Our target was dUTP diphosphatase, with this sequence: MMKIKVKEIRPGSLPERHGDWVDLKAGLTVKYNKGDFVMIPLGVAMRLPQGYEGHLLPRSSTFKKYGVLLVNGTGIIDNAYAGNGDEWHFPVFATRDGVIRKGERIAQFRAVPVMKSVKFSLVSDLDGPNRGGFGSTGR

The starting binder was this nanobody, numbered sequentially along its chain: EVQLVESGGGLVQAGGSLRLSCAASGSISNGFWMGWYRQAPGKQRVVVASISSGGLTFYSNSVKGRFTISRDNAKNTVYLQMNSLKPEDTAVYYCWLLTHRMNIYWGQGTQVTVSS

In silico complex, binder last:
């Protein structure tokens, strides 16, 4: 079992495990206008196990309910971002006016092992047949 | 680590101008956002303006047309030119930096006071 130390910076912000991901809540109510860039605090600071980083995404309902898009698509929270003041945030671009109320589950995350060092070997040929894709002849 | 050093705050009369600066130093990767939040006494910290490394800007409705955010990527410094200041602009202004890995660093804040 993985243990994650959590500091509840804002009351009622403890993460909730739902299936394979952990849900994160808005730490306070945020009103926004179309075109706004806002950083929604998630009310927690966390220390992931050594060798892990956090991957933060919107929930599947987030855009439908709130009209906000996570900037950069996926949030990567470094292992070292683990101090008492290192509150996790959900930075979003608003596609319409709206409100996200404190306690609403707007984001989710997983703790993922950091990738090992990578060395690229440049080749002219990958030595195999094409797998194909959508609309291809396939194999 | 990233350190943020703000300067340029102070006392100014309504209608006046101030220019805030925030220099970032330390282990800084490319592709980061910088900006400003402010906090009036007894209020929550709210967005003022932000700017991407590529120069994309956002402003809260309360400051559009009066404030201009800019950055000097060579110096890792963000500026906030504040014109037509109003008493409701009185707040502690916090510089922030959001990395491409979603880490947020905050400055210590600089007081801006606008007298009527």

Every structure here is a computed model of target and binder, and every binding outcome is a prediction, not a measurement.

The first mutant had isoleucine in place of Ser50, in the binder's CDR2, and was expected to reduce affinity sharply. The serine had rested against the target's Phe37; with isoleucine, the binder could not be placed with confidence. Perhaps there was too little room for a larger, branched side chain.

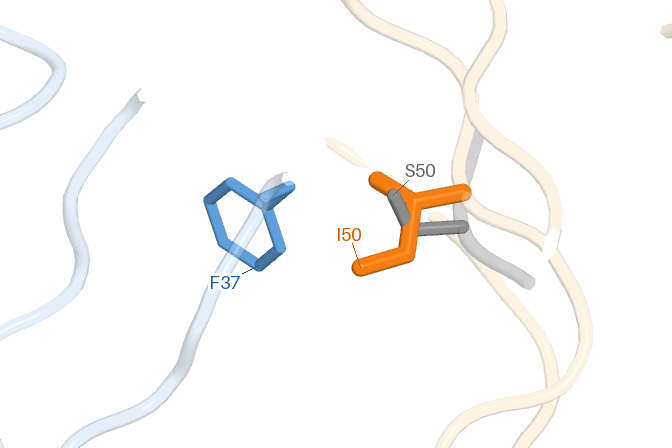
Isoleucine in place of Ser50 beside target Phe37, with the old side chain gray, the new one orange and the target blue. These views use one predicted model apiece and draw its polar contacts as dashes; only those that persist from model to model count as bonds in the text.

Next came isoleucine in place of Leu98, in CDR3. The predicted effect was strongly negative. Leucine had touched the target's Pro91, and the mutant had no reliable binding mode. Since these side chains are isomers, shape probably mattered here as well as hydrophobicity.

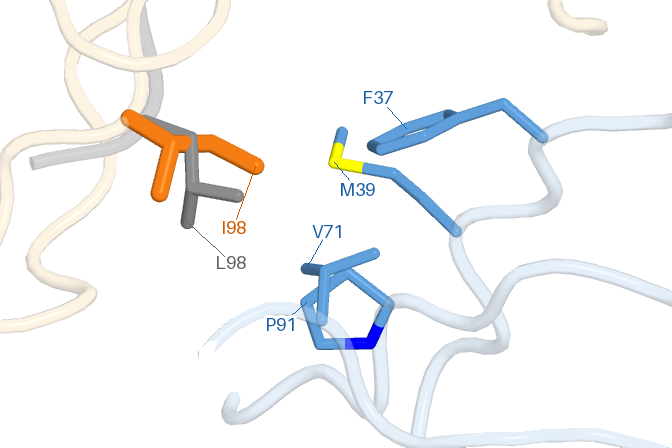
Isoleucine in place of Leu98, near target Met39 and Pro91.

Then we had leucine in place of Phe58 in CDR2, with phenylalanine in place of His100 and alanine in place of Asn103 in CDR3. This was expected to enhance affinity, and it became the baseline, the best design so far. Leu58 still met the target's Phe37 and Phe93, and position 100 still only grazed target Asn72. Ala103 gave up hydrogen bonds to target Asp78 but stayed against target Tyr81. Meanwhile, binder Phe32 gained contact with target Val71 and Asn72, and binder Met102 with target Ile77. Better packing may have outweighed the lost hydrogen bonds, though no single mutation could take the credit.

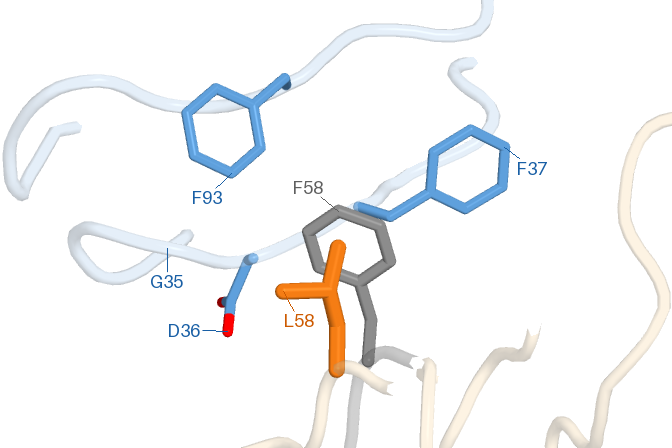
Leucine in place of Phe58, near target Phe37 and Phe93.

Onto that baseline went methionine in place of Phe32 in CDR1, phenylalanine in place of Leu98 and lysine in place of Arg101 in CDR3. Together they were predicted to be harmful. Met32 lost the target's Val71, while Phe98 reached target Met39 as well as Pro91. Arginine had formed salt bridges with target Glu53 and Asp78 and lain against Ile76; lysine merely touched Asp78. Its amine may have been a poor substitute for the broad guanidinium group, but the other mutations could also have contributed.

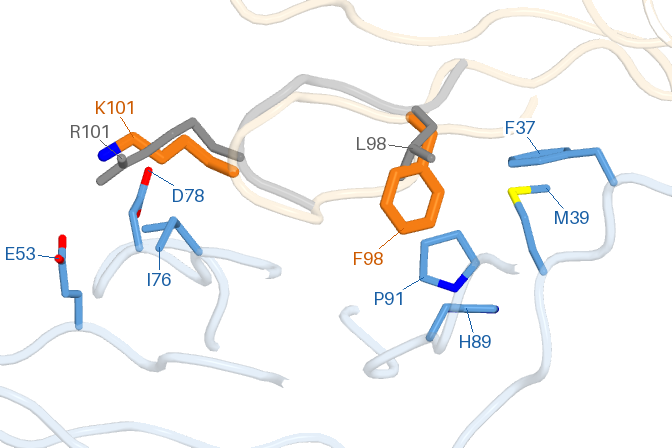
Lysine in place of Arg101 and phenylalanine in place of Leu98, near target Met39, Glu53, Asp78 and Pro91.

Tyrosine in place of Leu98, alone, was expected to reduce affinity greatly. It still met the target's Pro91, but binder Phe32 lost target Val71, and the binder's framework Gln44 lost a hydrogen bond to the backbone of target Thr29. The larger ring may have shifted how the binder sat.

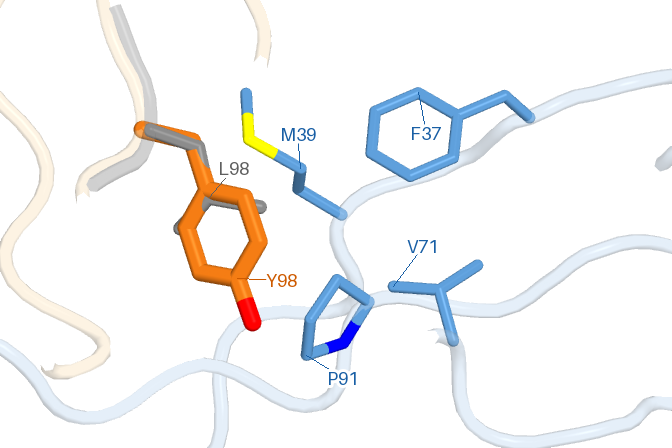
Tyrosine in place of Leu98, near target Val71 and Pro91.

With tryptophan in place of Phe32, the predicted effect was positive, and this mutant became the baseline. Both rings lay against the target's Val71 and Asn72, so no new partner explained the gain. The larger indole plausibly covered the same patch more fully.

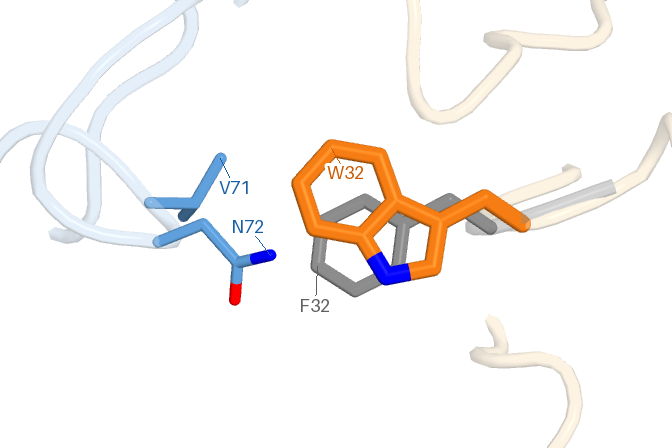
Tryptophan in place of Phe32, beside target Val71 and Asn72.

The following mutant combined serine in place of Leu58, tyrosine in place of Leu98 and, also in CDR3, valine in place of Ile104. It was predicted to be very harmful. Ser58 traded packing against the target's Phe37 and Phe93 for hydrogen bonds to the backbone of Gly35 and Phe37. Position 98 kept target Met39 and Pro91, both of which leucine now reached. Val104 kept target Met39 and His89 and added a backbone hydrogen bond to target Tyr81, while binder Tyr37 lost its packing against Met39. Tyr98 was a suspect from its earlier result, though lost hydrophobic contact at 58 may have added to the cost.

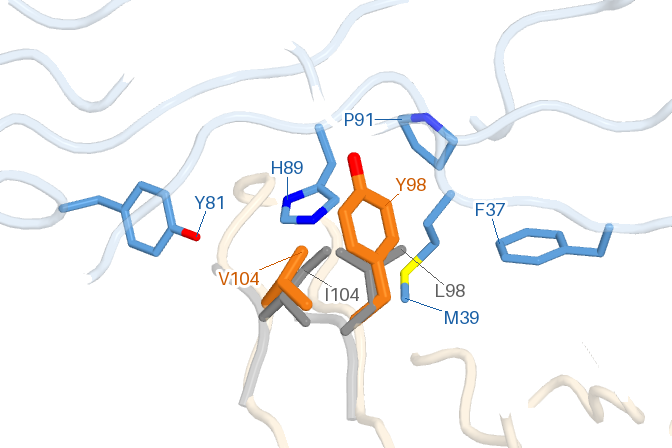
Valine in place of Ile104 and tyrosine in place of Leu98, near target Met39, Tyr81, His89 and Pro91.

Another combination put tryptophan in place of Leu58, leucine in place of Tyr59 and phenylalanine in place of Ile104. Its predicted effect was strongly negative. Trp58 left the target's Phe93, lying along Gly35, Asp36 and Phe37 and hydrogen bonding to the Gly35 backbone. Position 59 lost its faint touch on target Asp36, and Phe104 kept isoleucine's partners. The binder's backbone gained hydrogen bonds to target Tyr81 and Ile76, but its framework lost ground: Tyr37 no longer hydrogen bonded to target Met39, Val47 left target Val38, and Asn61 left target Asn33. The added bulk may have tilted the framework away.

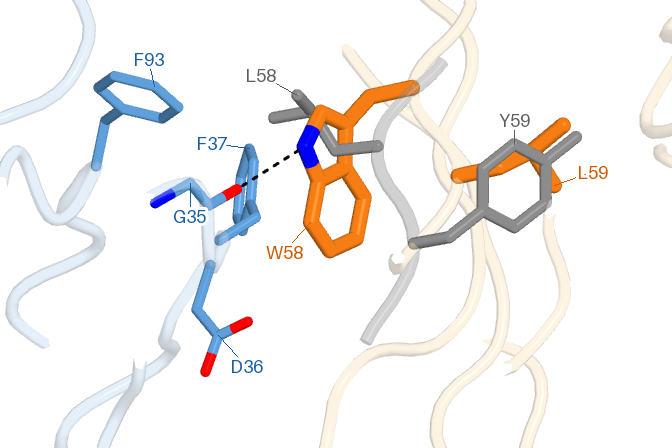
Tryptophan in place of Leu58 and leucine in place of Tyr59, near target Gly35, Asp36, Phe37 and Phe93.

Valine in place of Leu58, phenylalanine in place of Arg101 and glutamine in place of Ile104 came next, and were expected to reduce affinity severely. No dependable complex emerged. Phenylalanine could not replace arginine's salt bridges, and glutamine put a polar group where isoleucine had met target Met39 and His89, but the causes could not be separated.

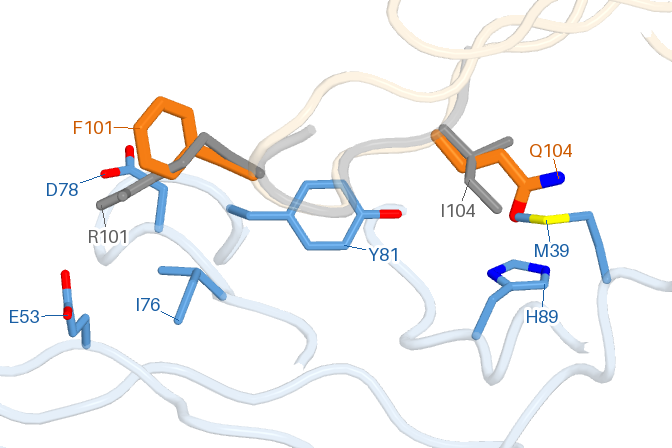
Phenylalanine in place of Arg101 and glutamine in place of Ile104, near target Met39, Glu53, Asp78 and His89.

Tryptophan in place of Leu58, by itself, was predicted to be very harmful. Leucine had fitted against the target's Phe37 and Phe93, whereas this mutant's placement was uncertain. That suggested the indole was too bulky here, and could have sufficed to spoil the earlier combination containing it.

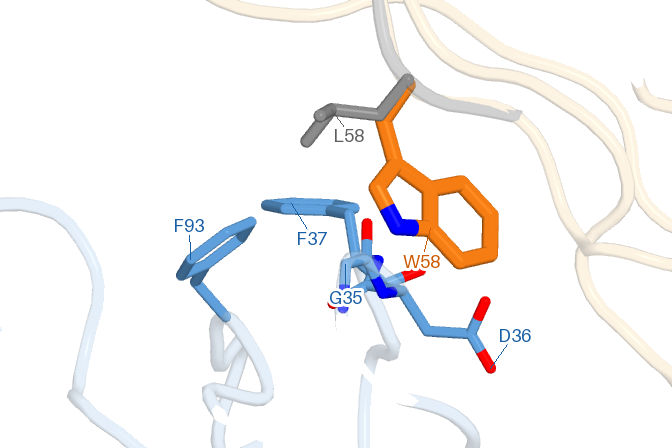
Tryptophan in place of Leu58, laid onto the earlier design's pose near target Phe37 and Phe93.

We then had isoleucine in place of Leu58, phenylalanine in place of Met102 in CDR3 and valine in place of Ile104. The set was predicted to be helpful and became the baseline. Ile58 kept the target's Phe37 and Phe93 and added Asp36. Phe102 kept target Gly75, Ile77 and Pro91, left Ile76, and reached Leu56 and Leu70, a hydrophobic setting suited to a ring. Val104 held its packing and gained the backbone hydrogen bond to target Tyr81, although binder Tyr37 lost its packing against target Met39. Any of these mutations might have supplied the gain.

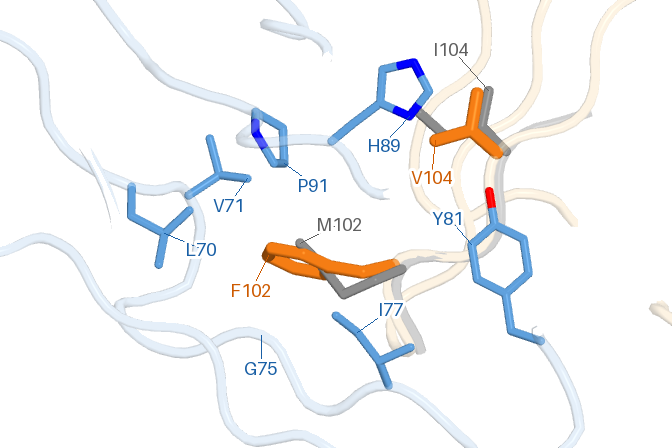
Phenylalanine in place of Met102 and valine in place of Ile104, near target Leu70, Ile77, Tyr81 and His89.

For threonine in place of Ser50, isoleucine in place of Trp96 in CDR3 and glutamine in place of Phe102, the predicted effect was strongly negative. Thr50 still touched the target's Phe37, but Ile96 lost that ring and kept only Met39. Gln102 lost target Leu56 and Leu70 while picking up Ile76. In the binder's framework, Tyr37 regained packing against target Met39, but Trp106 lost it and Val47 left target Val38. Removing a large aromatic and putting an amide among hydrophobic residues were both plausible costs.

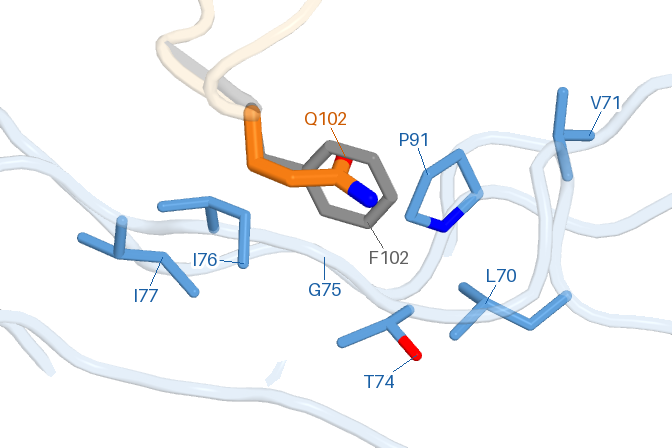
Glutamine in place of Phe102, near target Leu70, Ile76, Ile77 and Pro91.

Methionine in place of Phe102, a reversion, was predicted to be harmless, leaving things about level, and the baseline kept phenylalanine. Methionine gave up the target's Leu56 and Leu70 and recovered Ile76. Reaching those leucines therefore seemed dispensable, and the earlier gain more likely came from the binder's Ile58, Val104 or both.

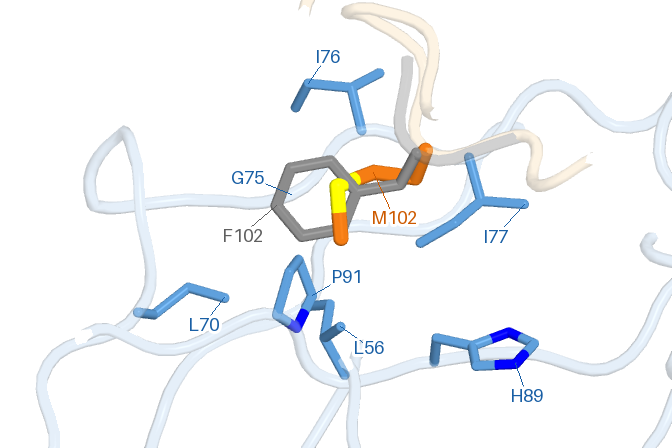
Methionine in place of Phe102, near target Leu56, Leu70 and Ile76.

Tyrosine in place of Leu98, tyrosine in place of Phe102 and alanine in place of Val104 were together expected to reduce affinity sharply. The model offered no trustworthy arrangement to inspect. A hydroxyl at 102 may have suited its hydrophobic surroundings poorly, and alanine may have fallen short of target Met39 and His89, but Tyr98 alone could have accounted for the result.

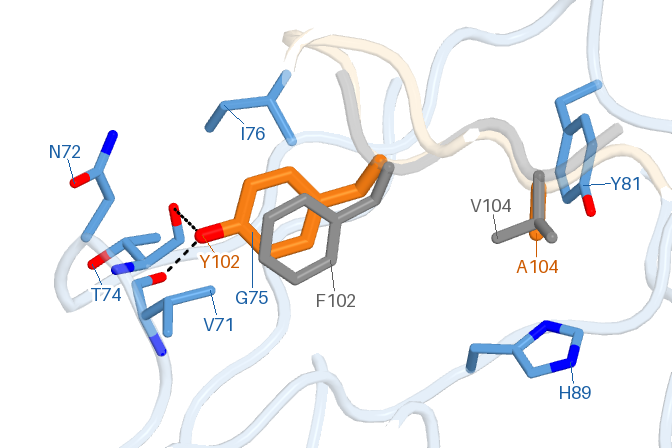
Tyrosine in place of Phe102 and alanine in place of Val104, near target Gly75, Tyr81 and His89.

The next mutant carried glutamine in place of Trp33 in CDR1, phenylalanine in place of Leu98 and glycine in place of Ala103. It was predicted to be very harmful, and no convincing complex was found. Binder Trp33 had leaned on target Phe37, and binder Ala103 on target Tyr81. Losing that packing, loosening the loop with glycine or crowding position 98 could each have mattered.

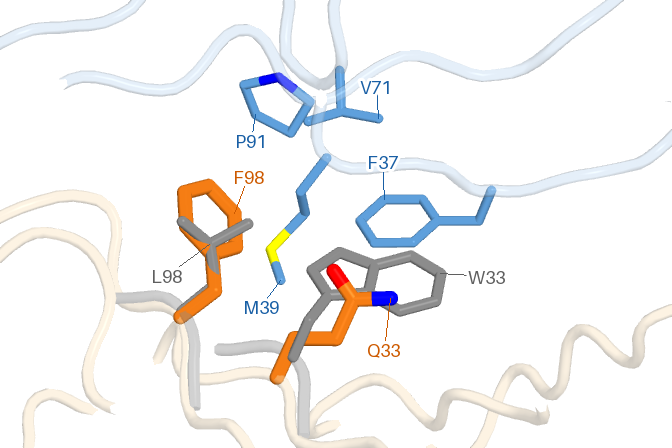
Phenylalanine in place of Leu98 and glutamine in place of Trp33, laid onto the earlier design's pose near target Phe37, Met39 and Pro91.

Tyrosine in place of Leu98 was then tried alone on this baseline, with a strongly negative predicted effect. It kept the target's Met39 and Pro91 and also reached Phe37, but binder Ser50 lost its contact with that same ring. As before, the tyrosine may have fitted only by disturbing other parts of the interface.

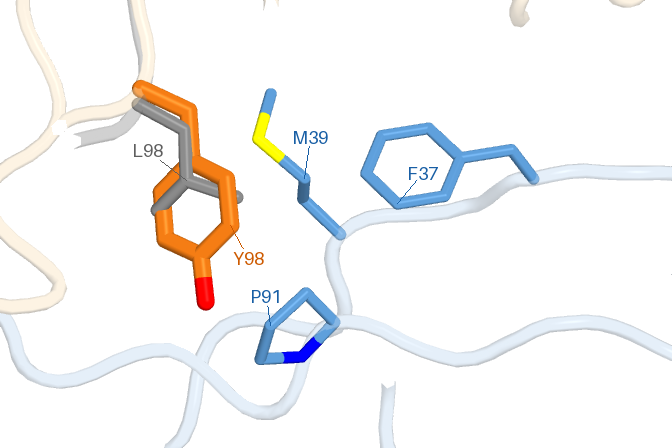
Tyrosine in place of Leu98, near target Phe37, Met39 and Pro91.

The best design overall thus carried tryptophan in place of Phe32, isoleucine in place of Phe58, phenylalanine in place of His100, phenylalanine in place of Met102, alanine in place of Asn103 and valine in place of Ile104. Its interface was modelled with confidence, and together these mutations were expected to enhance affinity greatly over the start.

Its sequence was: EVQLVESGGGLVQAGGSLRLSCAASGSISNGWWMGWYRQAPGKQRVVVASISSGGLTIYSNSVKGRFTISRDNAKNTVYLQMNSLKPEDTAVYYCWLLTFRFAVYWGQGTQVTVSS

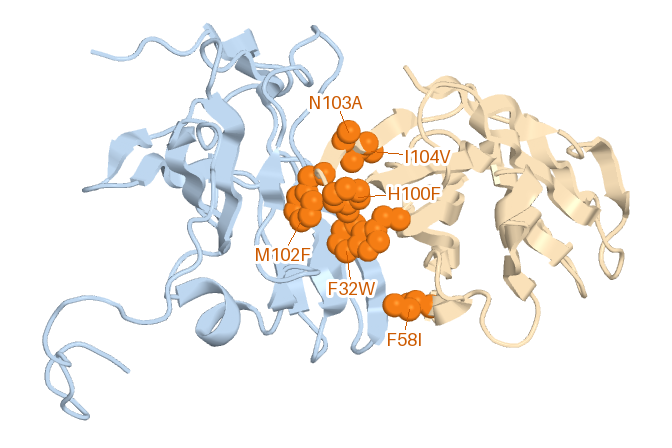
The final complex, with the target pale blue, the binder pale orange and side chains that differ from the start as orange spheres.

So what did this target want from a binder? The predictions favored tryptophan at binder position 32, over target Val71 and Asn72, and a medium aliphatic side chain at 58, isoleucine or leucine, against target Phe37 and Phe93. In CDR3 they favored leucine at 98, beside target Met39 and Pro91, and either phenylalanine or methionine at 102. The preferred designs kept Arg101 paired with target Glu53 and Asp78. The binder's Phe100, Ala103 and Val104 were supported only as parts of combinations. Around these, binder Trp33, Ser50 and Trp96 met target Phe37, while framework Tyr37 and Trp106 held target Met39.

The predictions argued most clearly against isoleucine at binder positions 50 and 98, tyrosine at 98 and tryptophan at 58. Less directly, they discouraged replacing Arg101 or swapping hydrophobic contact residues for polar ones. The same tryptophan was predicted to be helpful at 32 and very harmful at 58, so they favored size and shape matched to each site.